Interviewer: How does a small helical protein grip a site where exposed aromatic and aliphatic side chains lie among arginines? That is the problem posed by this bacterial DUF5069 domain-containing protein and a 79-residue minibinder.

The target sequence is: MDLRTSRPRSPYATVGGIRFLPRTIDKMRAHLSGTAGDYVAHTGASRTIFRLFGISSGTFEEIVKANQTDEEILVALMGVKKLTPAEIDRFSNGLFMRVACWWLRNDCDPS

The starting binder is: NKNRGDPNGLDPIEYILFKKVLILAYFAKNSTDIDTKIILLKIMIQILKFLIRYNPGNEKFKEILSDVRRELRRAEAEQ

This is the structural model for those sequences.
């Protein structure tokens, strides 16, 4: 993933119903490859994903480094903290996420 | 071409005020004190009411105001 010349996935996108997670993964993959450009993988709105699972950004980085697919990353995250469907819904459809997704709606891969 | 001030088509007043709404939403979500959370939600409501009067054509401001009011009712029920 080269975010110097492309954009991460939509903030509205989900993995396992968890909104913003695909975007957060894209930024971390680009960081690990040294191609994050102006995108910051360890801070900013990505912190909402780290807080959801009760992990540090460094732990999230390790999980992304060790796993090939979005689904494998999700399995690893759930191994640290299992989220109920209700918790996922409150996160993905909560006030902050609705505001953040609208704010970022045009800063994403157009497809 | 590059519009450095607002990639989302907001004018400068809307951009600044909605960014404050975003920041307030983040802190309200992460607040451990229910009284603080309520204060933050009330400030968001005032900013959104101004935004709606300022640009009534942006229906998203009305949608978000409704969301903030719902969250405020939940917080007040926990107080």
């Amino acid at each position: 993933m080269d975010l110097r010349t492309s954009r991460p996935r939509s903030p509205y996108a989900t993995v396992g119903g968890i909104r913003f997670l695909p975007r957060t993964i894209d930024k971390m993959r680009a960081h690990l490859s040294g191609t994050a450009g102006d995108y910051v993988a360890h801070t900013g709105a990505s912190r909402t994903i780290f807080r959801l699972f009760g992990i540090s950004s460094g732990t999230f980085e390790e999980i992304v480094k060790a796993n090939q697919t979005d689904e494998e990353i999700l399995v690893a995250l759930m191994g640290v903290k299992k989220l109920t469907p209700a918790e996922i819904d409150r996160f993905s459809n909560g006030l902050f996420m609705r505001v953040a997704c609208w704010w970022l709606r045009n800063d994403c891969d157009p497809s | 071409n590059k519009n450095r001030g607002d990639p989302n088509g907001l004018d400068p007043i809307e951009y600044i005020l909605f960014k404050k709404v975003l920041i307030l939403a983040y802190f309200a979500k992460n607040s451990t004190d229910i009284d603080t959370k309520i204060i933050l939600l009330k400030i968001m409501i005032q900013i959104l009411k101004f935004l709606i009067r300022y640009n009534p054509g942006n229906e998203k401001f009305k949608e978000i105001l409704s969301d903030v009011r719902r969250e405020l009712r939940r917080a007040e029920a926990e107080q």

Designer: The structures and outcomes here all come from computational prediction, and none is a laboratory measurement. At the start, the binder's first helix lies along the target's Phe96, Val99 and Trp103, with one end reaching Arg51. Its third helix meets the target's Leu95, Arg98 and Trp102.

Interviewer: What happens with P7A, in the binder's N-terminal loop?

Designer: It is predicted to improve binding, and this variant becomes the current lead. Pro7 only grazes the target's Asn106, whereas Ala7 makes a backbone hydrogen bond to it. The binder's neighboring Asn8 gives up hydrogen bonds to the target's Trp103 and Asn106 and rests against Trp103 instead. Removing proline frees a backbone NH and loosens the chain, which may let the loop settle better.

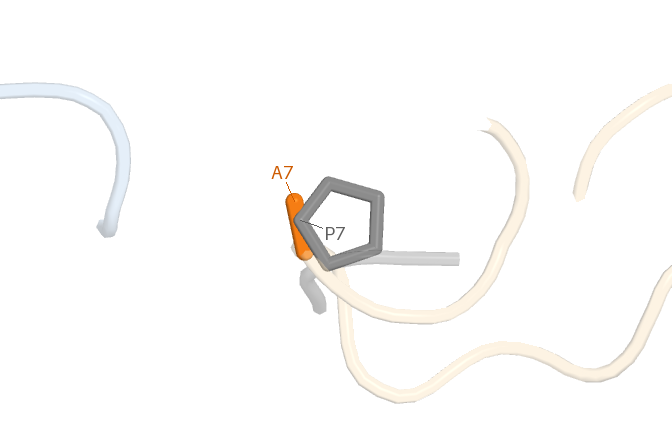
The P7A site, with no target residue near enough to draw; close-ups show the old side chain in gray, the new in orange and target residues in blue. Here and below, any dashes link polar atoms that lie close in one sampled model; the text goes by what most predictions agree on, which may be fewer bonds.

Interviewer: And D67L, on the third helix?

Designer: That variant is predicted to bind more weakly, so Asp67 stays. In the current lead, the aspartate only brushes the target's Leu95 and Arg98. Leucine makes fuller contact with Arg98, but the binder's Asn8 loses the target's Trp103 and its Phe61 loses Trp102. A negative charge may suit the surroundings of that arginine better than a hydrocarbon does.

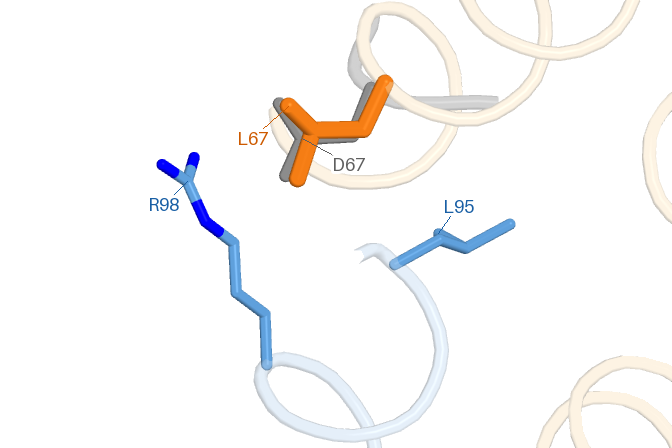
D67L beside the target's Leu95 and Arg98.

Interviewer: What about an aromatic ring on the first helix, with K29Y?

Designer: Predicted binding is about the same, and the swap is not kept. Lysine and tyrosine both lie against the target's Phe91 and Phe96. Lysine's long hydrocarbon stem may already supply what those rings need.

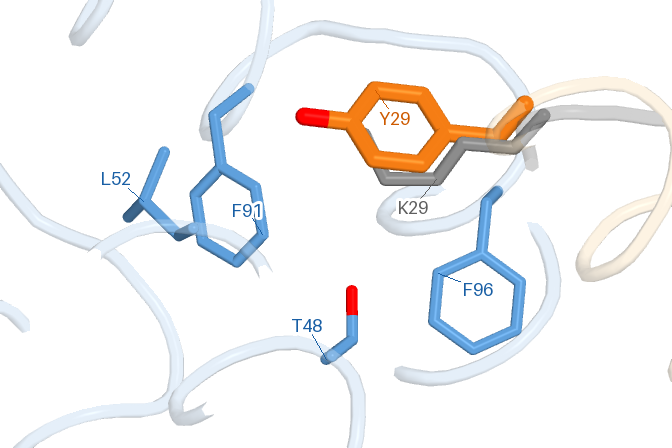
K29Y with the target's Thr48, Leu52, Phe91 and Phe96.

Interviewer: K60E reverses a charge on the third helix. How does it fare?

Designer: The reversal is predicted to impair binding, and the lead keeps Lys60. Both side chains touch the target's Trp102, and glutamate even adds a salt bridge to its Arg98. Farther away, however, the binder's Lys29 loses the target's Phe91. Perhaps a positive side chain suits the tryptophan ring better, or the new pairing shifts the binder. A salt bridge alone does not guarantee a gain.

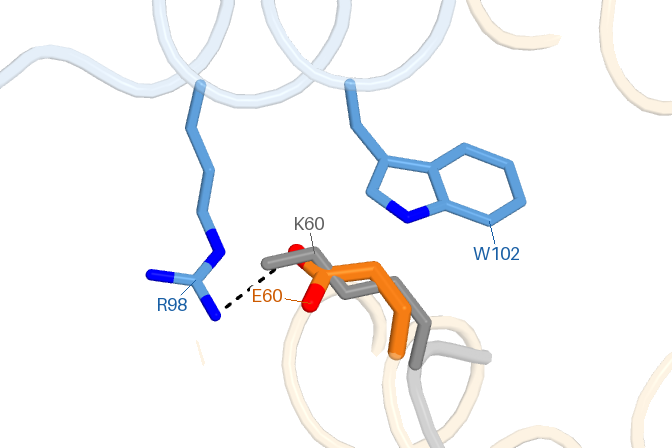
K60E near the target's Arg98 and Trp102.

Interviewer: What does E71V do, farther along that helix?

Designer: It leaves predicted binding essentially unchanged, so Glu71 remains. Glutamate and valine each contact the target's Leu95, and making that contact with a fully nonpolar side chain brings no evident benefit.

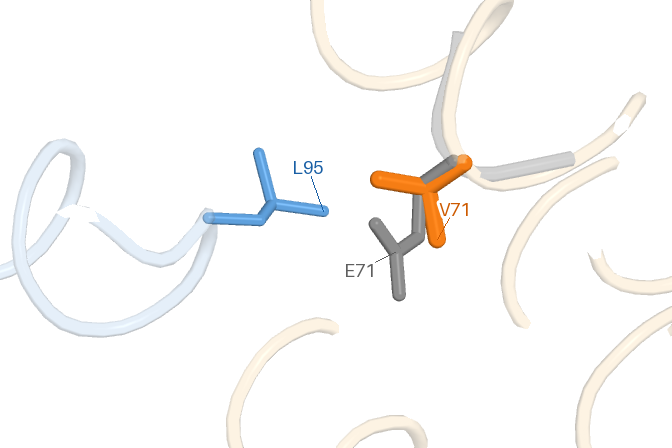
E71V next to the target's Leu95.

Interviewer: And N30M, on the first helix?

Designer: This variant is predicted to bind more tightly and becomes the current lead, with Ala7 carried along. Asn30 touches and hydrogen-bonds to the target's Arg51. Met30 holds Arg51 too, with a backbone hydrogen bond, and extends to Arg47 and Thr48. Arginine has a nonpolar stem beneath its charged tip, and a long, flexible methionine plausibly fits along such surfaces. Elsewhere, the binder's Lys29 gains the target's Thr48, and its Arg4 touches Asp38 and hydrogen-bonds to that residue's backbone. The bond from Ala7 to the target's Asn106 disappears.

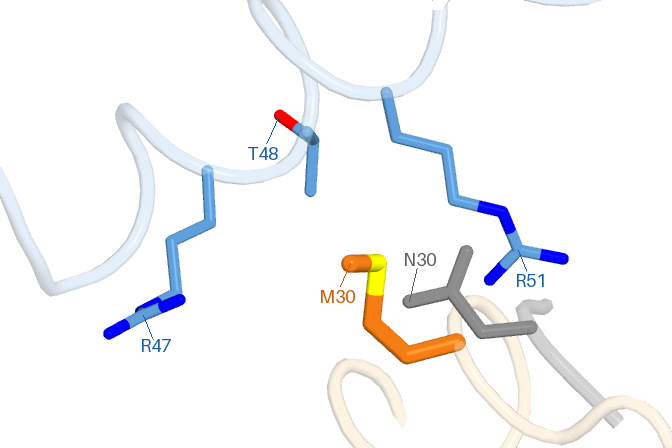
N30M with the target's Arg47, Thr48 and Arg51.

Interviewer: What does methionine do earlier in that helix, with F18M?

Designer: There is no real change in predicted binding, and Phe18 is retained. The ring contacts the target's Val99, Trp102 and Trp103. Methionine keeps both tryptophans but misses Val99, which the binder's Ile64 also loses. Covering the tryptophans may be this position's main job.

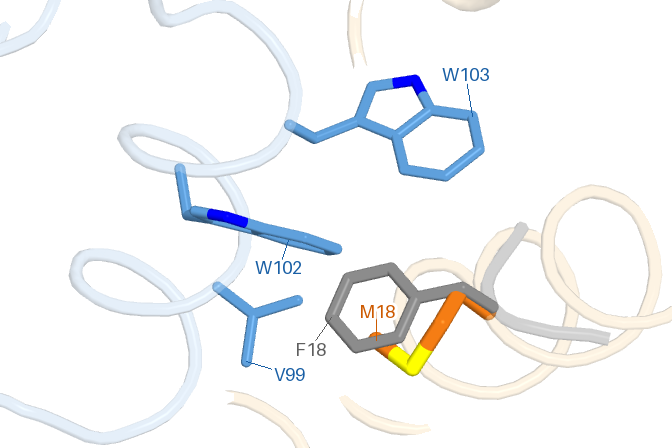
F18M among the target's Val99, Trp102 and Trp103.

Interviewer: How about F50Y, on the second helix?

Designer: Binding is predicted to stay about level, and the lead is unchanged. Neither ring has a lasting contact with the target. The binder's Arg4 lets go of the target's Asp38 at no apparent cost, which suggests that link is dispensable.

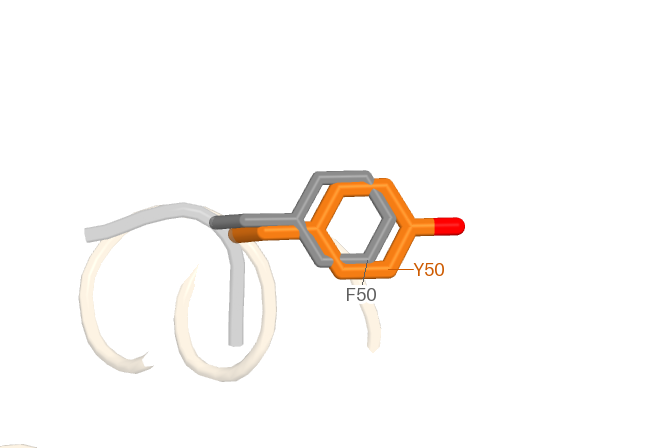
The F50Y site, with no target residue close enough to be drawn.

Interviewer: A25M enlarges a side chain on the first helix. What follows?

Designer: It is predicted to impair binding, so Ala25 stays. Alanine sits against the target's Phe96, and methionine reaches Leu95 and Val99 as well. The binder's Asp67 gains Leu95, and its Arg4 trades a hydrogen bond to the target's Asp38 for one to Tyr39. But the binder's Asn8 loses its backbone bond to Arg105, and its Leu10 comes off Trp102. I infer that the extra bulk nudges the binder out of position.

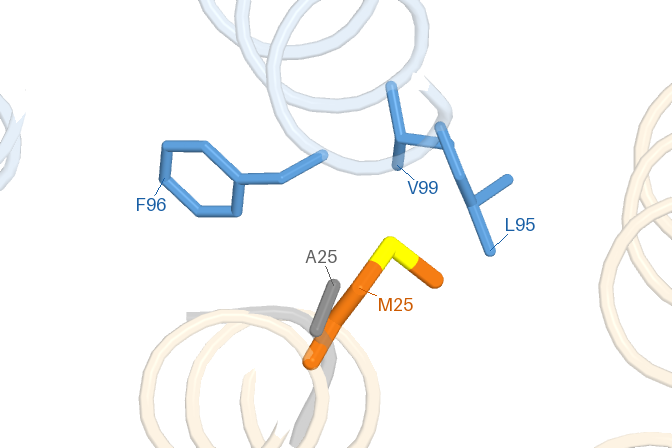
A25M facing the target's Leu95, Phe96 and Val99.

Interviewer: What about Y26F, one residue along?

Designer: The prediction is much the same as for the current lead, which keeps Tyr26. Either ring contacts the target's Arg47, Thr48 and Phe96, although with phenylalanine the binder's Lys29 slips off Thr48. The hydroxyl seems to contribute little.

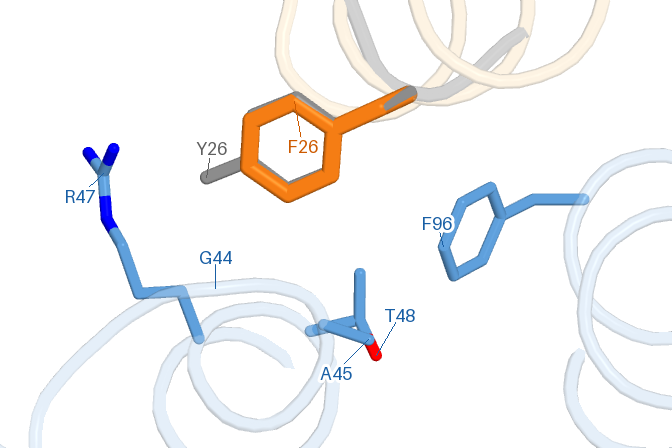
Y26F with nearby target residues, including Arg47, Thr48 and Phe96.

Interviewer: And N1S, at the binder's N-terminus?

Designer: Predicted binding hardly moves, and the swap is left out. Asn1 has no stable partner, while serine just skims the target's Phe20, Lys27, Ala45, Ser46 and Leu104. The binder's Arg4 loses its hydrogen bond to the target's Asp38. Such glancing contacts from a chain end probably offer little grip.

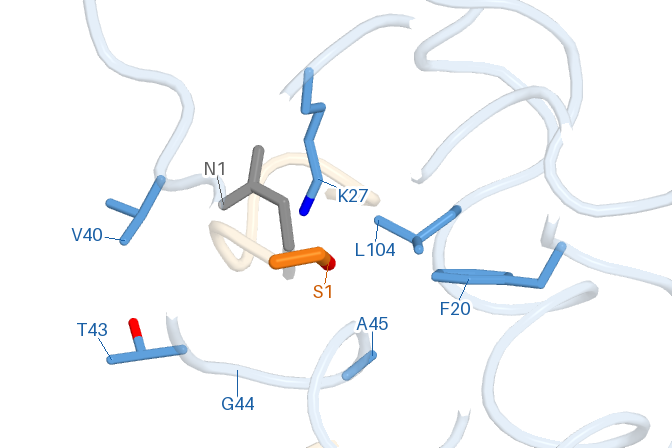
N1S with surrounding target residues, including Phe20, Lys27, Ala45 and Leu104.

Interviewer: What comes of N58L, in the loop before the third helix?

Designer: It is predicted to be neutral for binding, so Asn58 remains. Leucine turns a faint touch on the target's Trp102 into a fuller contact, while the binder's Arg4 again leaves the target's Asp38. The binder's Leu10, Phe18 and Lys60 already meet that tryptophan, so another partner may add little.

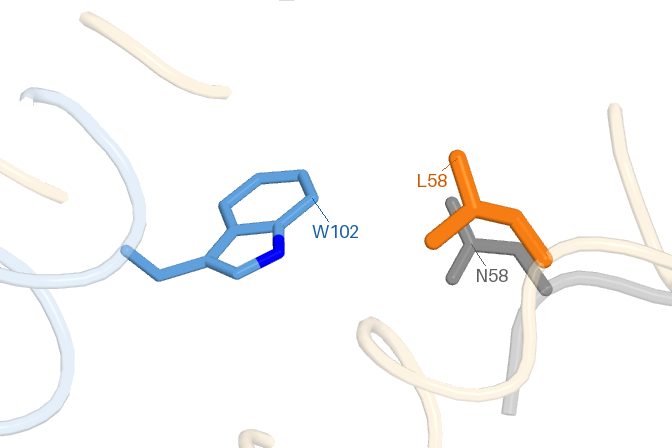
N58L beside the target's Trp102.

Interviewer: How does E71Q compare with the current lead?

Designer: It is predicted to bind more weakly and is not adopted. Glutamine touches the target's Leu95 just as glutamate does, and the binder's Arg4 stops resting against the target's Asp38. The contacts don't explain this result. Neutral variants also lose that Arg4 contact, and valine removes the same charge without a penalty.

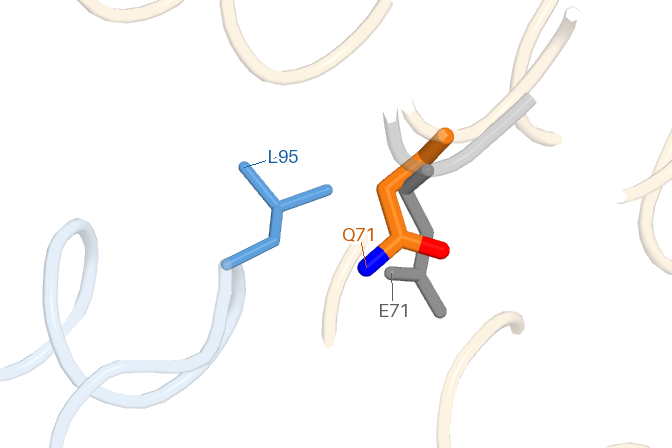
E71Q next to the target's Leu95.

Interviewer: And a branched side chain on the first helix, with A25I?

Designer: That variant is predicted to bind far more weakly, and Ala25 stays. Like methionine, isoleucine adds the target's Leu95 and Val99 to the Phe96 contact, and here the binder's Asp67 loses the target's Arg98. Both larger residues fare worse than alanine, which suggests a tight space. Isoleucine branches next to the backbone and may be less able than methionine to bend out of the way.

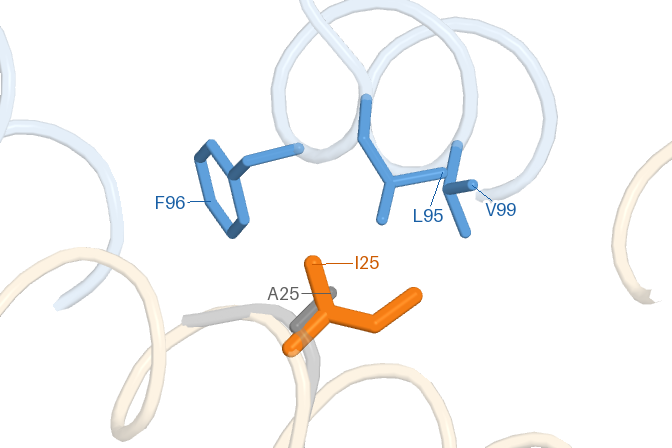
A25I facing the target's Leu95, Phe96 and Val99.

Interviewer: What about D6K, a charge reversal in the N-terminal loop?

Designer: It makes no appreciable difference to predicted binding, and Asp6 is kept. Aspartate only grazes the target's Trp103 and Asn106, and lysine finds no lasting partner. The binder's Arg4 parts from the target's Asp38 here too. Neither charge seems important at this position.

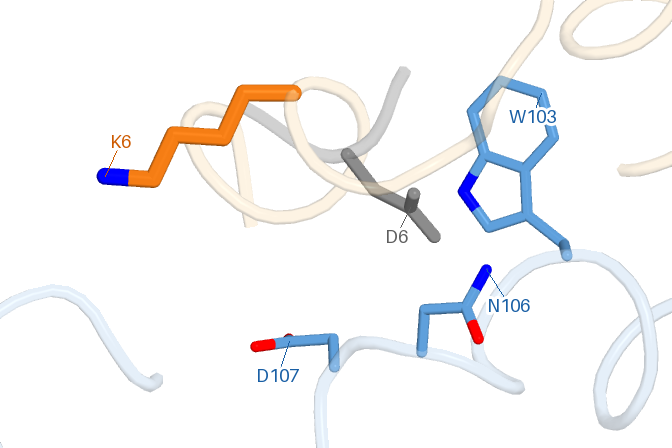
D6K near the target's Trp103, Asn106 and Asp107.

Interviewer: What does M30L do?

Designer: The swap is predicted to impair binding, so Met30 stays. Leucine still touches the target's Arg51 but loses the backbone hydrogen bond to it, along with Arg47 and Thr48. Asparagine also meets only Arg51, so methionine's advantage probably lies in its reach and flexibility more than in nonpolar character alone.

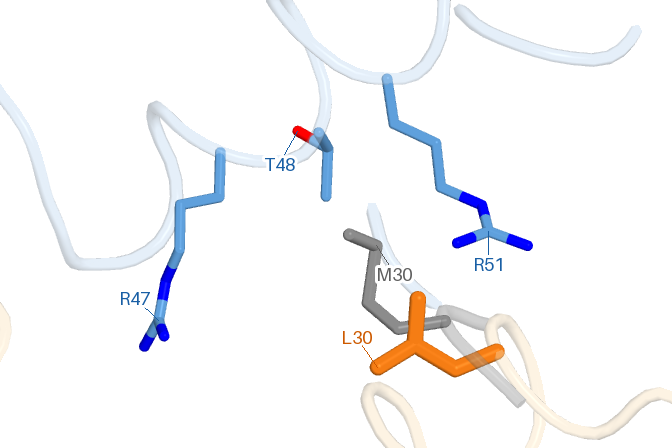
M30L with the target's Arg47, Thr48 and Arg51.

Interviewer: Which design comes out best overall?

Designer: The one carrying P7A/N30M. It is predicted to bind far more tightly than the start, and its interface is modelled with confidence.

Its sequence is: NKNRGDANGLDPIEYILFKKVLILAYFAKMSTDIDTKIILLKIMIQILKFLIRYNPGNEKFKEILSDVRRELRRAEAEQ

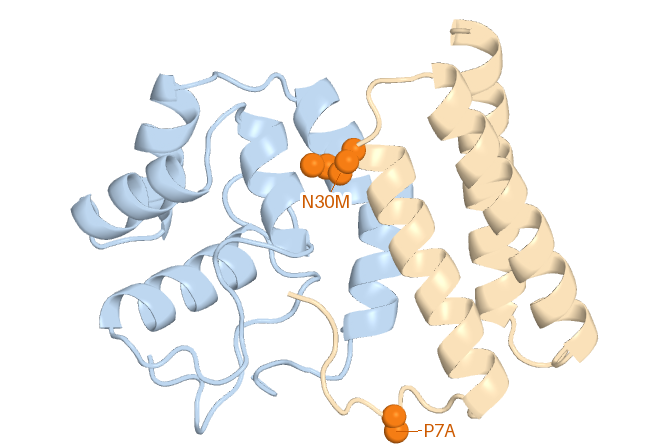
The whole final complex, with the target in pale blue, the binder in pale orange and the side chains that differ from the start as orange spheres.

Interviewer: So what does this target want from a binder?

Designer: The predictions favor a first helix that fits closely over the target's nonpolar surface. The binder's Tyr15, Phe18, Lys19 and Leu22 cover Trp103, while its Ala25, Tyr26 and Lys29 meet Phe96. Position 25 should stay small, and position 30 does best with a long, flexible methionine spanning the target's Arg47, Thr48 and Arg51. There is some latitude, since binder position 18 accepts methionine, 26 phenylalanine and 29 tyrosine.

On the binder's third helix, the predictions favor lysine at 60 against the target's Trp102 and aspartate at 67, which forms a salt bridge with Arg98 in the final model. Ile64 and Val68 of the binder cover the target's Val99 and Leu95, and position 71 takes glutamate or valine. In the binder's loop, alanine is preferred to proline at 7.

The binder swaps to avoid are bulk at 25, leucine at 30 or 67, glutamate at 60 and glutamine at 71. Extra contacts are not enough on this surface, as several variants gain them locally, lose others elsewhere and are predicted to bind more weakly.